Side-chain swaps in a nanobody against a BrnT family toxin

The target was a BrnT family toxin from Coriobacteriales, possibly one domain of a longer protein. The site spanned several strands, the N-terminal tail and neighbouring loops and helices, mixing aromatic and acidic side chains with exposed backbone.

Target sequence: MKEDYEFEWDSEKAKTNSHKHGISFPEAETIWDDPQALEVHLVSDPEDRWAIIGRTAKDCYLTAIFTWRDSRIRIISARKSTKKEIDSYEKYQ

Starting nanobody: QVQLVESGGGLVQPGRSLRLSCAASGYTFNRNTMAWYRQAPGKQRELVASISIDGTTTYADSVKGRFTISRDNGKNTVYLQMNSLKPEDTAVYYCNVRANGYWGQGTQVTVSS

Residues are numbered sequentially along each chain, not by an antibody scheme. All structures, and all verdicts on whether a swap strengthened, weakened or preserved binding, came from computation rather than measurement. Each mutant was made from the current lead, the best nanobody up to that point.

Mutant 1 combined p.Asn96Val, p.Arg98Gly and p.Tyr102Gln in CDR3. Asn96 and the backbone of Arg98 had hydrogen-bonded to target Tyr5, while the Arg98 and Tyr102 side chains had rested against target Trp68 and Lys2, respectively. Predicted binding was far weaker, and the nanobody could not be placed reliably on the toxin. Disturbing these neighbouring contacts together may have unsettled the loop, but no single swap could be blamed.

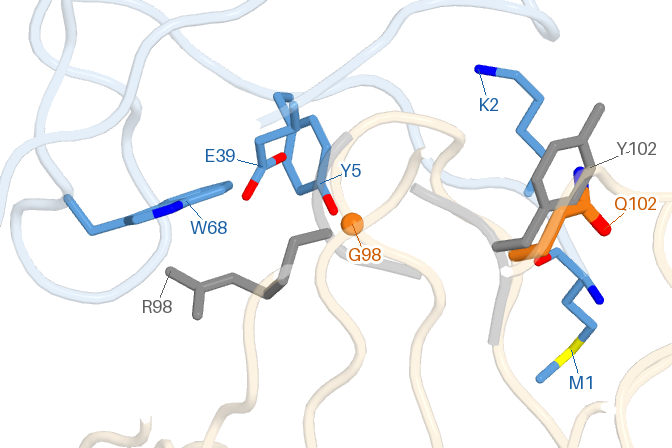
Swaps p.Arg98Gly and p.Tyr102Gln are overlaid on the earlier pose, with old side chains gray, new ones orange, and target residues including Lys2, Tyr5 and Trp68 blue. Throughout, dashed lines are the polar contacts of just the one model drawn; the text follows the consensus of the predictions, so the two can differ.

Mutant 2 carried p.Arg98Gly, p.Ala99Ile and p.Tyr102Met. Arg98 had contacted target Tyr5 and Trp68, Tyr102 had met target Lys2, and Ala99 had only grazed target Tyr5, Trp32, Glu39 and Ile52. The set was predicted to be severely damaging, leaving no dependable model of the complex. Glycine may have loosened the loop or isoleucine crowded it, though these effects were not separated.

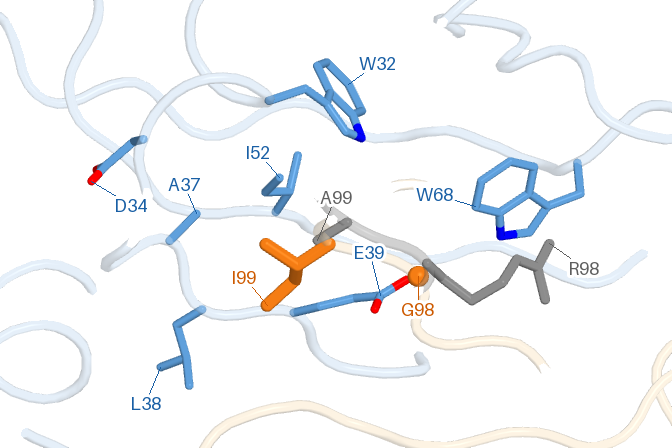
Swaps p.Ala99Ile and p.Arg98Gly are shown with target Trp32, Glu39, Ile52 and Trp68.

Mutant 3 altered each CDR, with p.Thr33His, p.Ile53Val and p.Asn96Ile. Thr33 and Asn96 had hydrogen-bonded to target Glu39 and Tyr5, respectively, and Ile53 had leaned on target Tyr92. This mutant was predicted to bind much more weakly, and its contacts were uncertain. Lost polar pairing was one possible cause, since histidine has a different reach from threonine and an isoleucine side chain cannot hydrogen-bond.

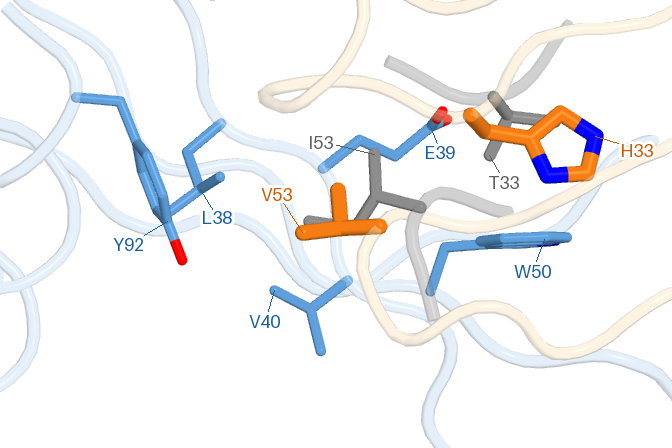
Swaps p.Thr33His and p.Ile53Val appear beside target Glu39, Trp50 and Tyr92.

Mutant 4 brought together p.Thr58Ile, p.Arg98Trp and p.Asn100Leu. Thr58 in CDR2 had touched target Asp48, and Arg98 had contacted target Tyr5 and Trp68. Asn100 had hydrogen-bonded to the backbone of target Asp34 and, through its own backbone, to target Lys2. Predicted binding was stronger, and this became the current lead. Ile58 and Trp98 kept the old contacts and both reached target Trp50. Leu100 kept the bond to target Lys2 but traded the other for contact with target Pro35, and nanobody Asn32 gained a hydrogen bond to the backbone of target Ala37. Added nonpolar contact plausibly helped, although each swap's share was unknown.

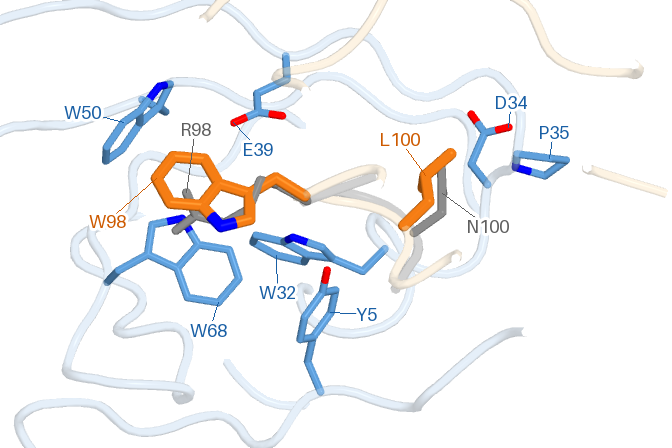
Swaps p.Asn100Leu and p.Arg98Trp are drawn with target Asp34, Pro35, Trp50 and Trp68.

Mutant 5 made the single swap p.Tyr102Met, replacing a ring that had lain against target Lys2. It was predicted to bind more weakly and was set aside. Met102 touched both Met1 and Lys2 of the target, and nanobody Asn96 made a hydrogen bond to target Tyr5 that was not steady in the current lead. These gains did not explain the decline, though a rigid ring may suit the lysine's hydrocarbon stem better than a flexible chain.

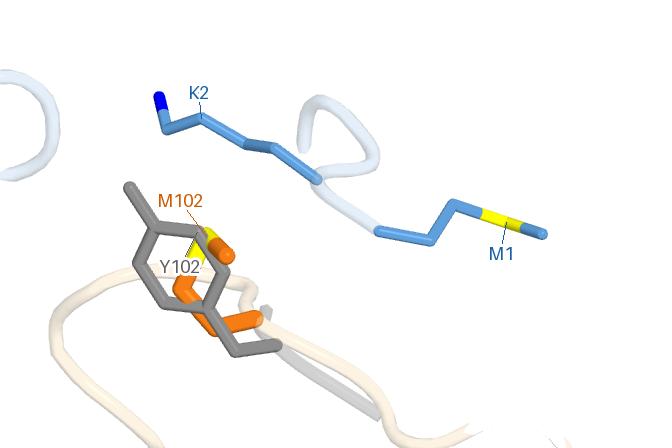
Swap p.Tyr102Met is shown next to target Met1 and Lys2.

Mutant 6 introduced p.Gly101Phe in CDR3, where the glycine backbone had hydrogen-bonded to target Tyr5 and to the backbone of target Glu3. The swap was expected to hurt badly, and no trustworthy bound arrangement emerged. Such close backbone pairing probably left little room for a ring, or required a conformation that glycine adopts most easily.

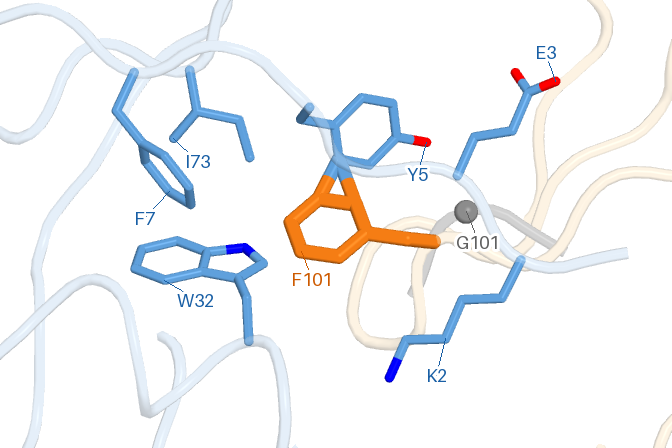
Swap p.Gly101Phe appears among target Glu3, Tyr5, Phe7 and Trp32.

Mutant 7 carried p.Tyr102Asp, again replacing the tyrosine that lay along target Lys2. Predicted binding fell steeply, and the interface could not be modelled with confidence. Aspartate can pair with lysine in principle, but it lacks a broad packing surface and might have been repelled by nearby target Glu3.

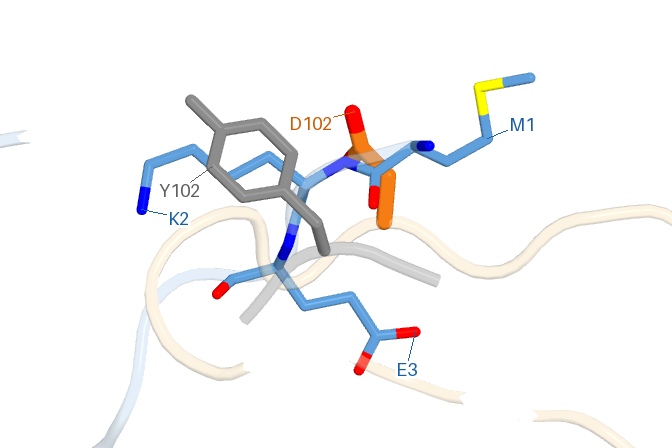
Swap p.Tyr102Asp is overlaid on the earlier pose beside target Met1, Lys2 and Glu3.

Mutant 8 placed p.Arg31Leu in CDR1. Arg31 had hydrogen-bonded to the backbones of target Gln36, Tyr89 and Tyr92, pressed against target Leu38 and Tyr92, and paired its own backbone with that of target Glu39. The swap was predicted to be highly damaging, with no clear binding position. The likely reason was that leucine has neither arginine's reach nor its side-chain donors for backbone carbonyls.

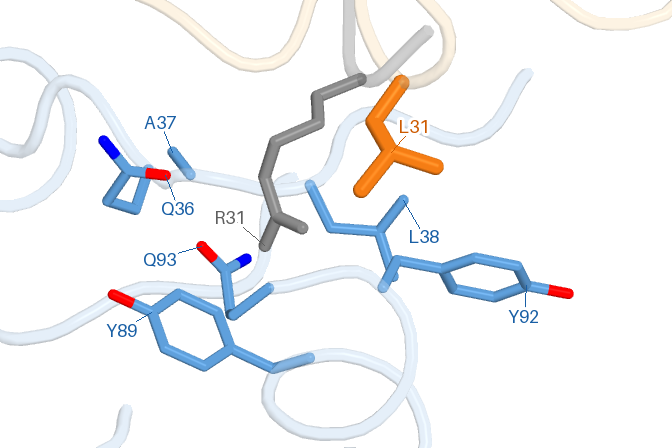
Swap p.Arg31Leu is drawn with target Gln36, Leu38, Tyr89 and Tyr92.

Mutant 9 introduced p.Ile53Trp in CDR2, where isoleucine had nestled against target Val40 and Tyr92. Much weaker binding was predicted, and the new contacts could not be established. Although both side chains are hydrophobic, tryptophan may have been too bulky for this spot.

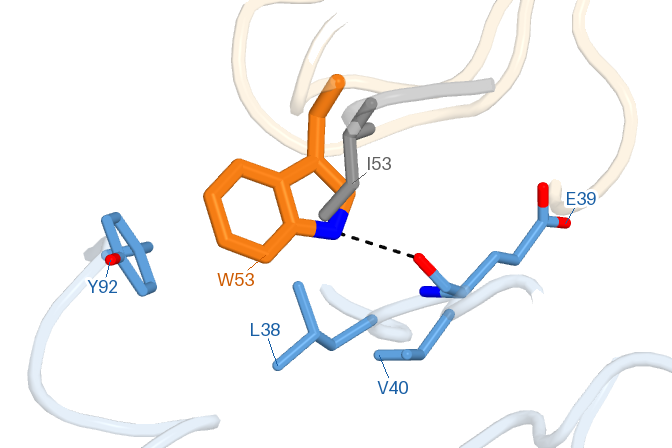
Swap p.Ile53Trp is shown beside target Leu38, Val40 and Tyr92.

Mutant 10 combined p.Arg31Thr, p.Thr56Ser and p.Leu100Gly. Arg31 had held the target backbone at Gln36, Tyr89 and Tyr92, Thr56 had touched target His41, and Leu100 had contacted target Lys2 and Pro35. Together the swaps were expected to hurt greatly, and the nanobody's placement became uncertain. In light of mutant 8, losing the arginine might have sufficed, so little could be concluded about the other swaps.

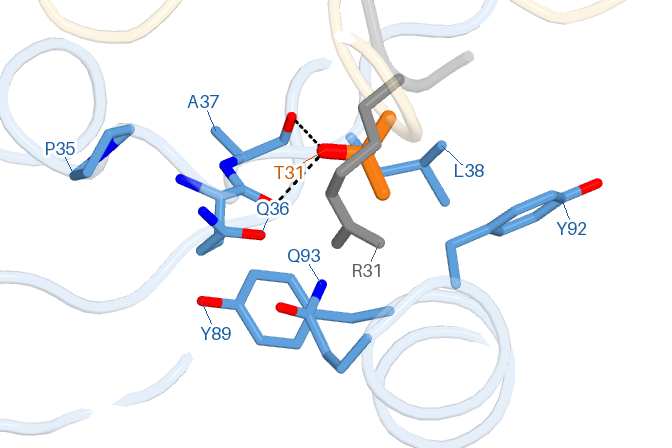
Swap p.Arg31Thr appears with target Gln36, Tyr89 and Tyr92.

Mutant 11 carried p.Ala99Val, enlarging a residue that had only brushed target Tyr5, Trp32, Glu39 and Ile52. It was predicted to be tolerated, with binding about the same, and the current lead kept alanine. Val99 sat against target Glu39, Ile52 and Phe66, and nanobody Asn96 hydrogen-bonded to target Tyr5. There was apparently room for a small branched side chain, but the extra contact brought no clear benefit.

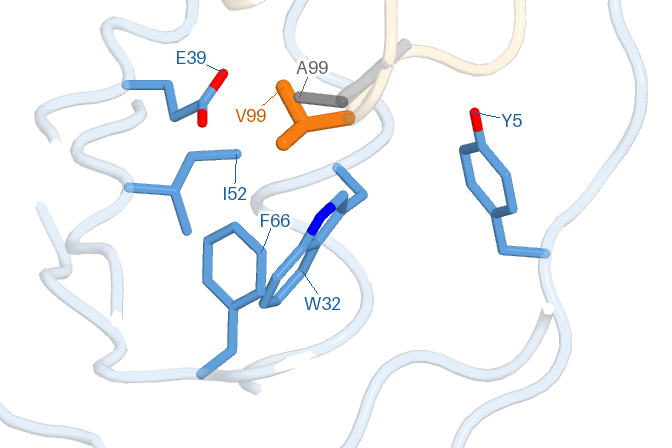
Swap p.Ala99Val is drawn among target Glu39, Ile52 and Phe66.

Mutant 12 joined p.Ser52Tyr, p.Ile53Tyr and p.Leu100Met. Ser52 had hydrogen-bonded to target Trp50, Ile53 had touched target Val40 and Tyr92, and Leu100 had met target Lys2 and Pro35. Predicted binding was far weaker, without a reliable structure for the complex. Adjacent tyrosines may have overcrowded CDR2, in keeping with mutant 9, although a contribution from methionine could not be excluded.

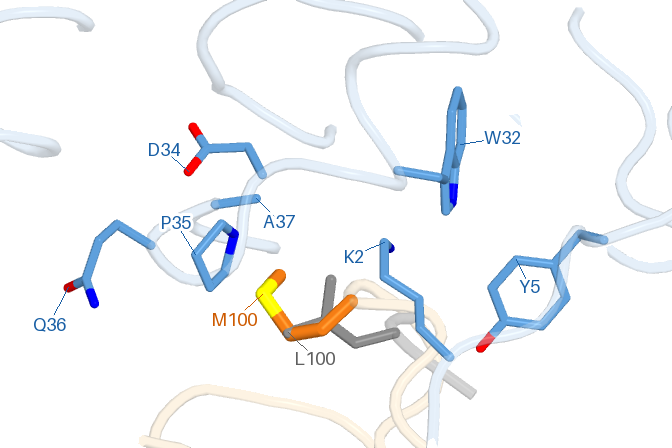
Swap p.Leu100Met is shown near target Lys2, Asp34 and Pro35.

Mutant 13 introduced p.Gly101Leu at the glycine whose backbone had bonded to target Glu3 and Tyr5. This was predicted to be very damaging, and the binding geometry was left unresolved. With leucine faring like phenylalanine, the trouble seemed to lie in added bulk or lost backbone freedom, whether or not the side chain was aromatic.

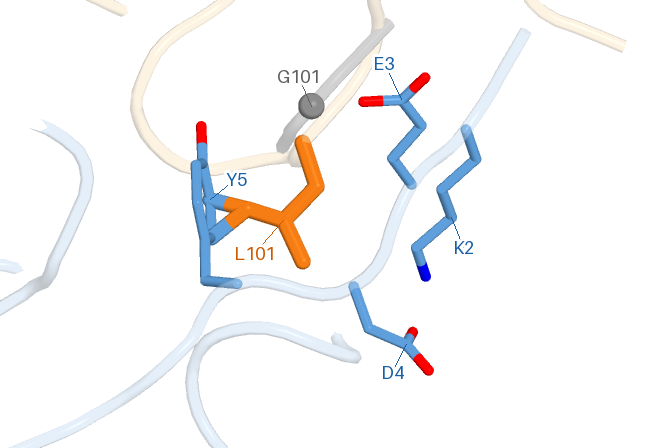
Swap p.Gly101Leu appears alongside target Lys2, Glu3, Asp4 and Tyr5.

Mutant 14 placed p.Tyr27Asn in CDR1, where the tyrosine had made no consistent contact with the toxin. It was predicted to bind more tightly and became the current lead. Asn27 lay against target Gln36 and hydrogen-bonded to it. Elsewhere in the nanobody, Asn96 gained a bond to target Tyr5 as Gly101 lost its own, and Leu100 touched target Ala37. The short amide probably helped by giving an idle position a polar partner.

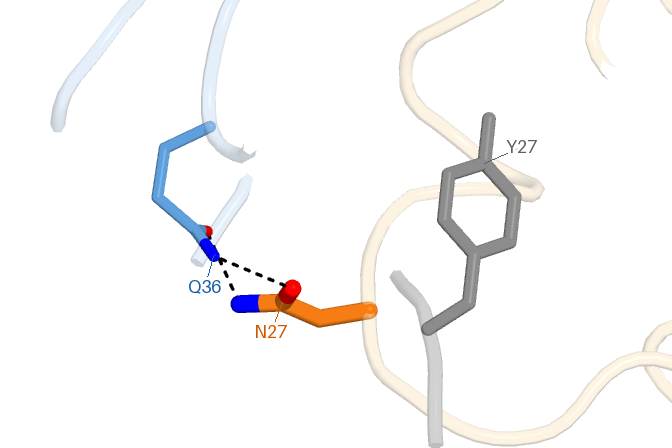
Swap p.Tyr27Asn is drawn with target Gln36.

Mutant 15 carried p.Trp98Arg, restoring the starting residue. Trp98 had rested on target Trp50 and Trp68, with its backbone bonded to target Tyr5. The swap was predicted to be strongly advantageous, making this the current lead. Arg98 kept the contacts with target Tyr5 and Trp68 but not Trp50, which now hydrogen-bonded to nanobody Thr33, while nanobody Leu100 lost touch with target Ala37. Removing the bulky ring may have allowed better polar pairing around target Trp50. The result also suggested that mutant 4 had improved despite its tryptophan.

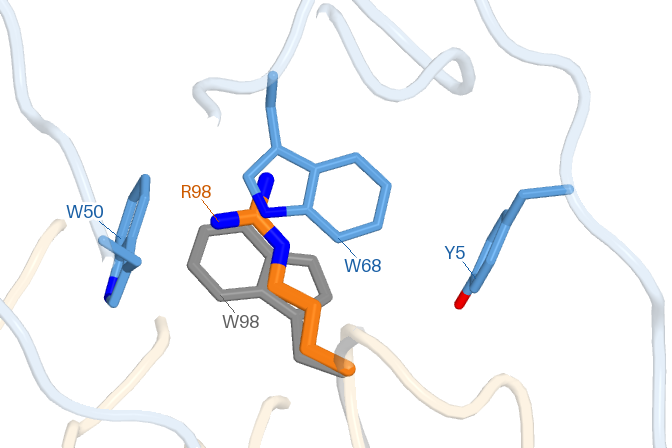
Swap p.Trp98Arg is shown with target Tyr5, Trp50 and Trp68.

Mutant 16 combined p.Asn27Val, p.Arg98Lys and p.Tyr102Phe. Asn27 had hydrogen-bonded to target Gln36, Arg98 had contacted target Tyr5 and Trp68, and Tyr102 had lain against target Lys2. The mutant was predicted to bind far more weakly and was not kept. Each new residue met the same partners, but Val27 touched target Gln36 without a hydrogen bond. Nanobody Thr33 and Ser52 lost their bonds to target Trp50, as did Asn96 to target Tyr5. Nanobody Gly101 regained its bond to that tyrosine, and Arg31 added contact with target Gln36. The thinner polar network probably mattered, though the responsible swap was not isolated.

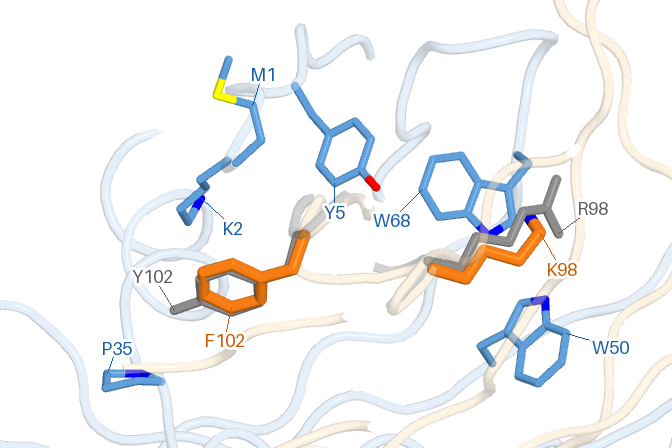
Swaps p.Arg98Lys and p.Tyr102Phe appear with target Lys2, Tyr5, Trp50 and Trp68.

The best design overall was mutant 15, which differed from the start by p.Tyr27Asn, p.Thr58Ile and p.Asn100Leu. It was predicted to bind far more tightly than the starting nanobody, and its interface was modelled with confidence.

Final nanobody: QVQLVESGGGLVQPGRSLRLSCAASGNTFNRNTMAWYRQAPGKQRELVASISIDGTTIYADSVKGRFTISRDNGKNTVYLQMNSLKPEDTAVYYCNVRALGYWGQGTQVTVSS

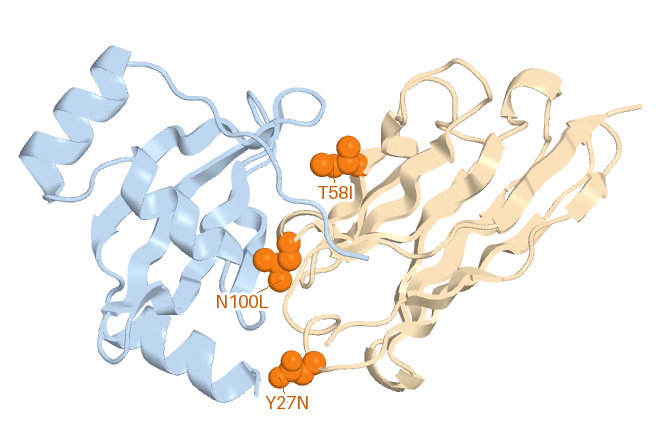
The whole final complex shows the target in pale blue and the nanobody in pale orange, with the side chains from p.Tyr27Asn, p.Thr58Ile and p.Asn100Leu as orange spheres.

The predictions favored a binder that satisfied this target's exposed backbone. That meant arginine at nanobody position 31, reaching the backbone of target Gln36, Tyr89 and Tyr92, and glycine at 101, pairing with the target's N-terminal tail. Framework Arg45 and Trp103 also held that tail, the former through a salt bridge to target Glu3, but neither was varied. A short polar residue was favored at 27, facing target Gln36, and the best design also had hydrogen bonds from its Asn32, Thr33, Ser52 and Asn96.

For packing, the predictions preferred arginine over tryptophan at nanobody position 98 against target Trp68, tyrosine at 102 along target Lys2, and isoleucine at 53 against target Val40 and Tyr92. Nanobody Ile58 and Leu100 were supported only as part of a group, and either alanine or valine suited position 99. The predictions argued against removing the binder's Arg31, putting large side chains at 53 or 101, or placing methionine or aspartate at 102. Touching more of the target did not by itself make predicted binding stronger.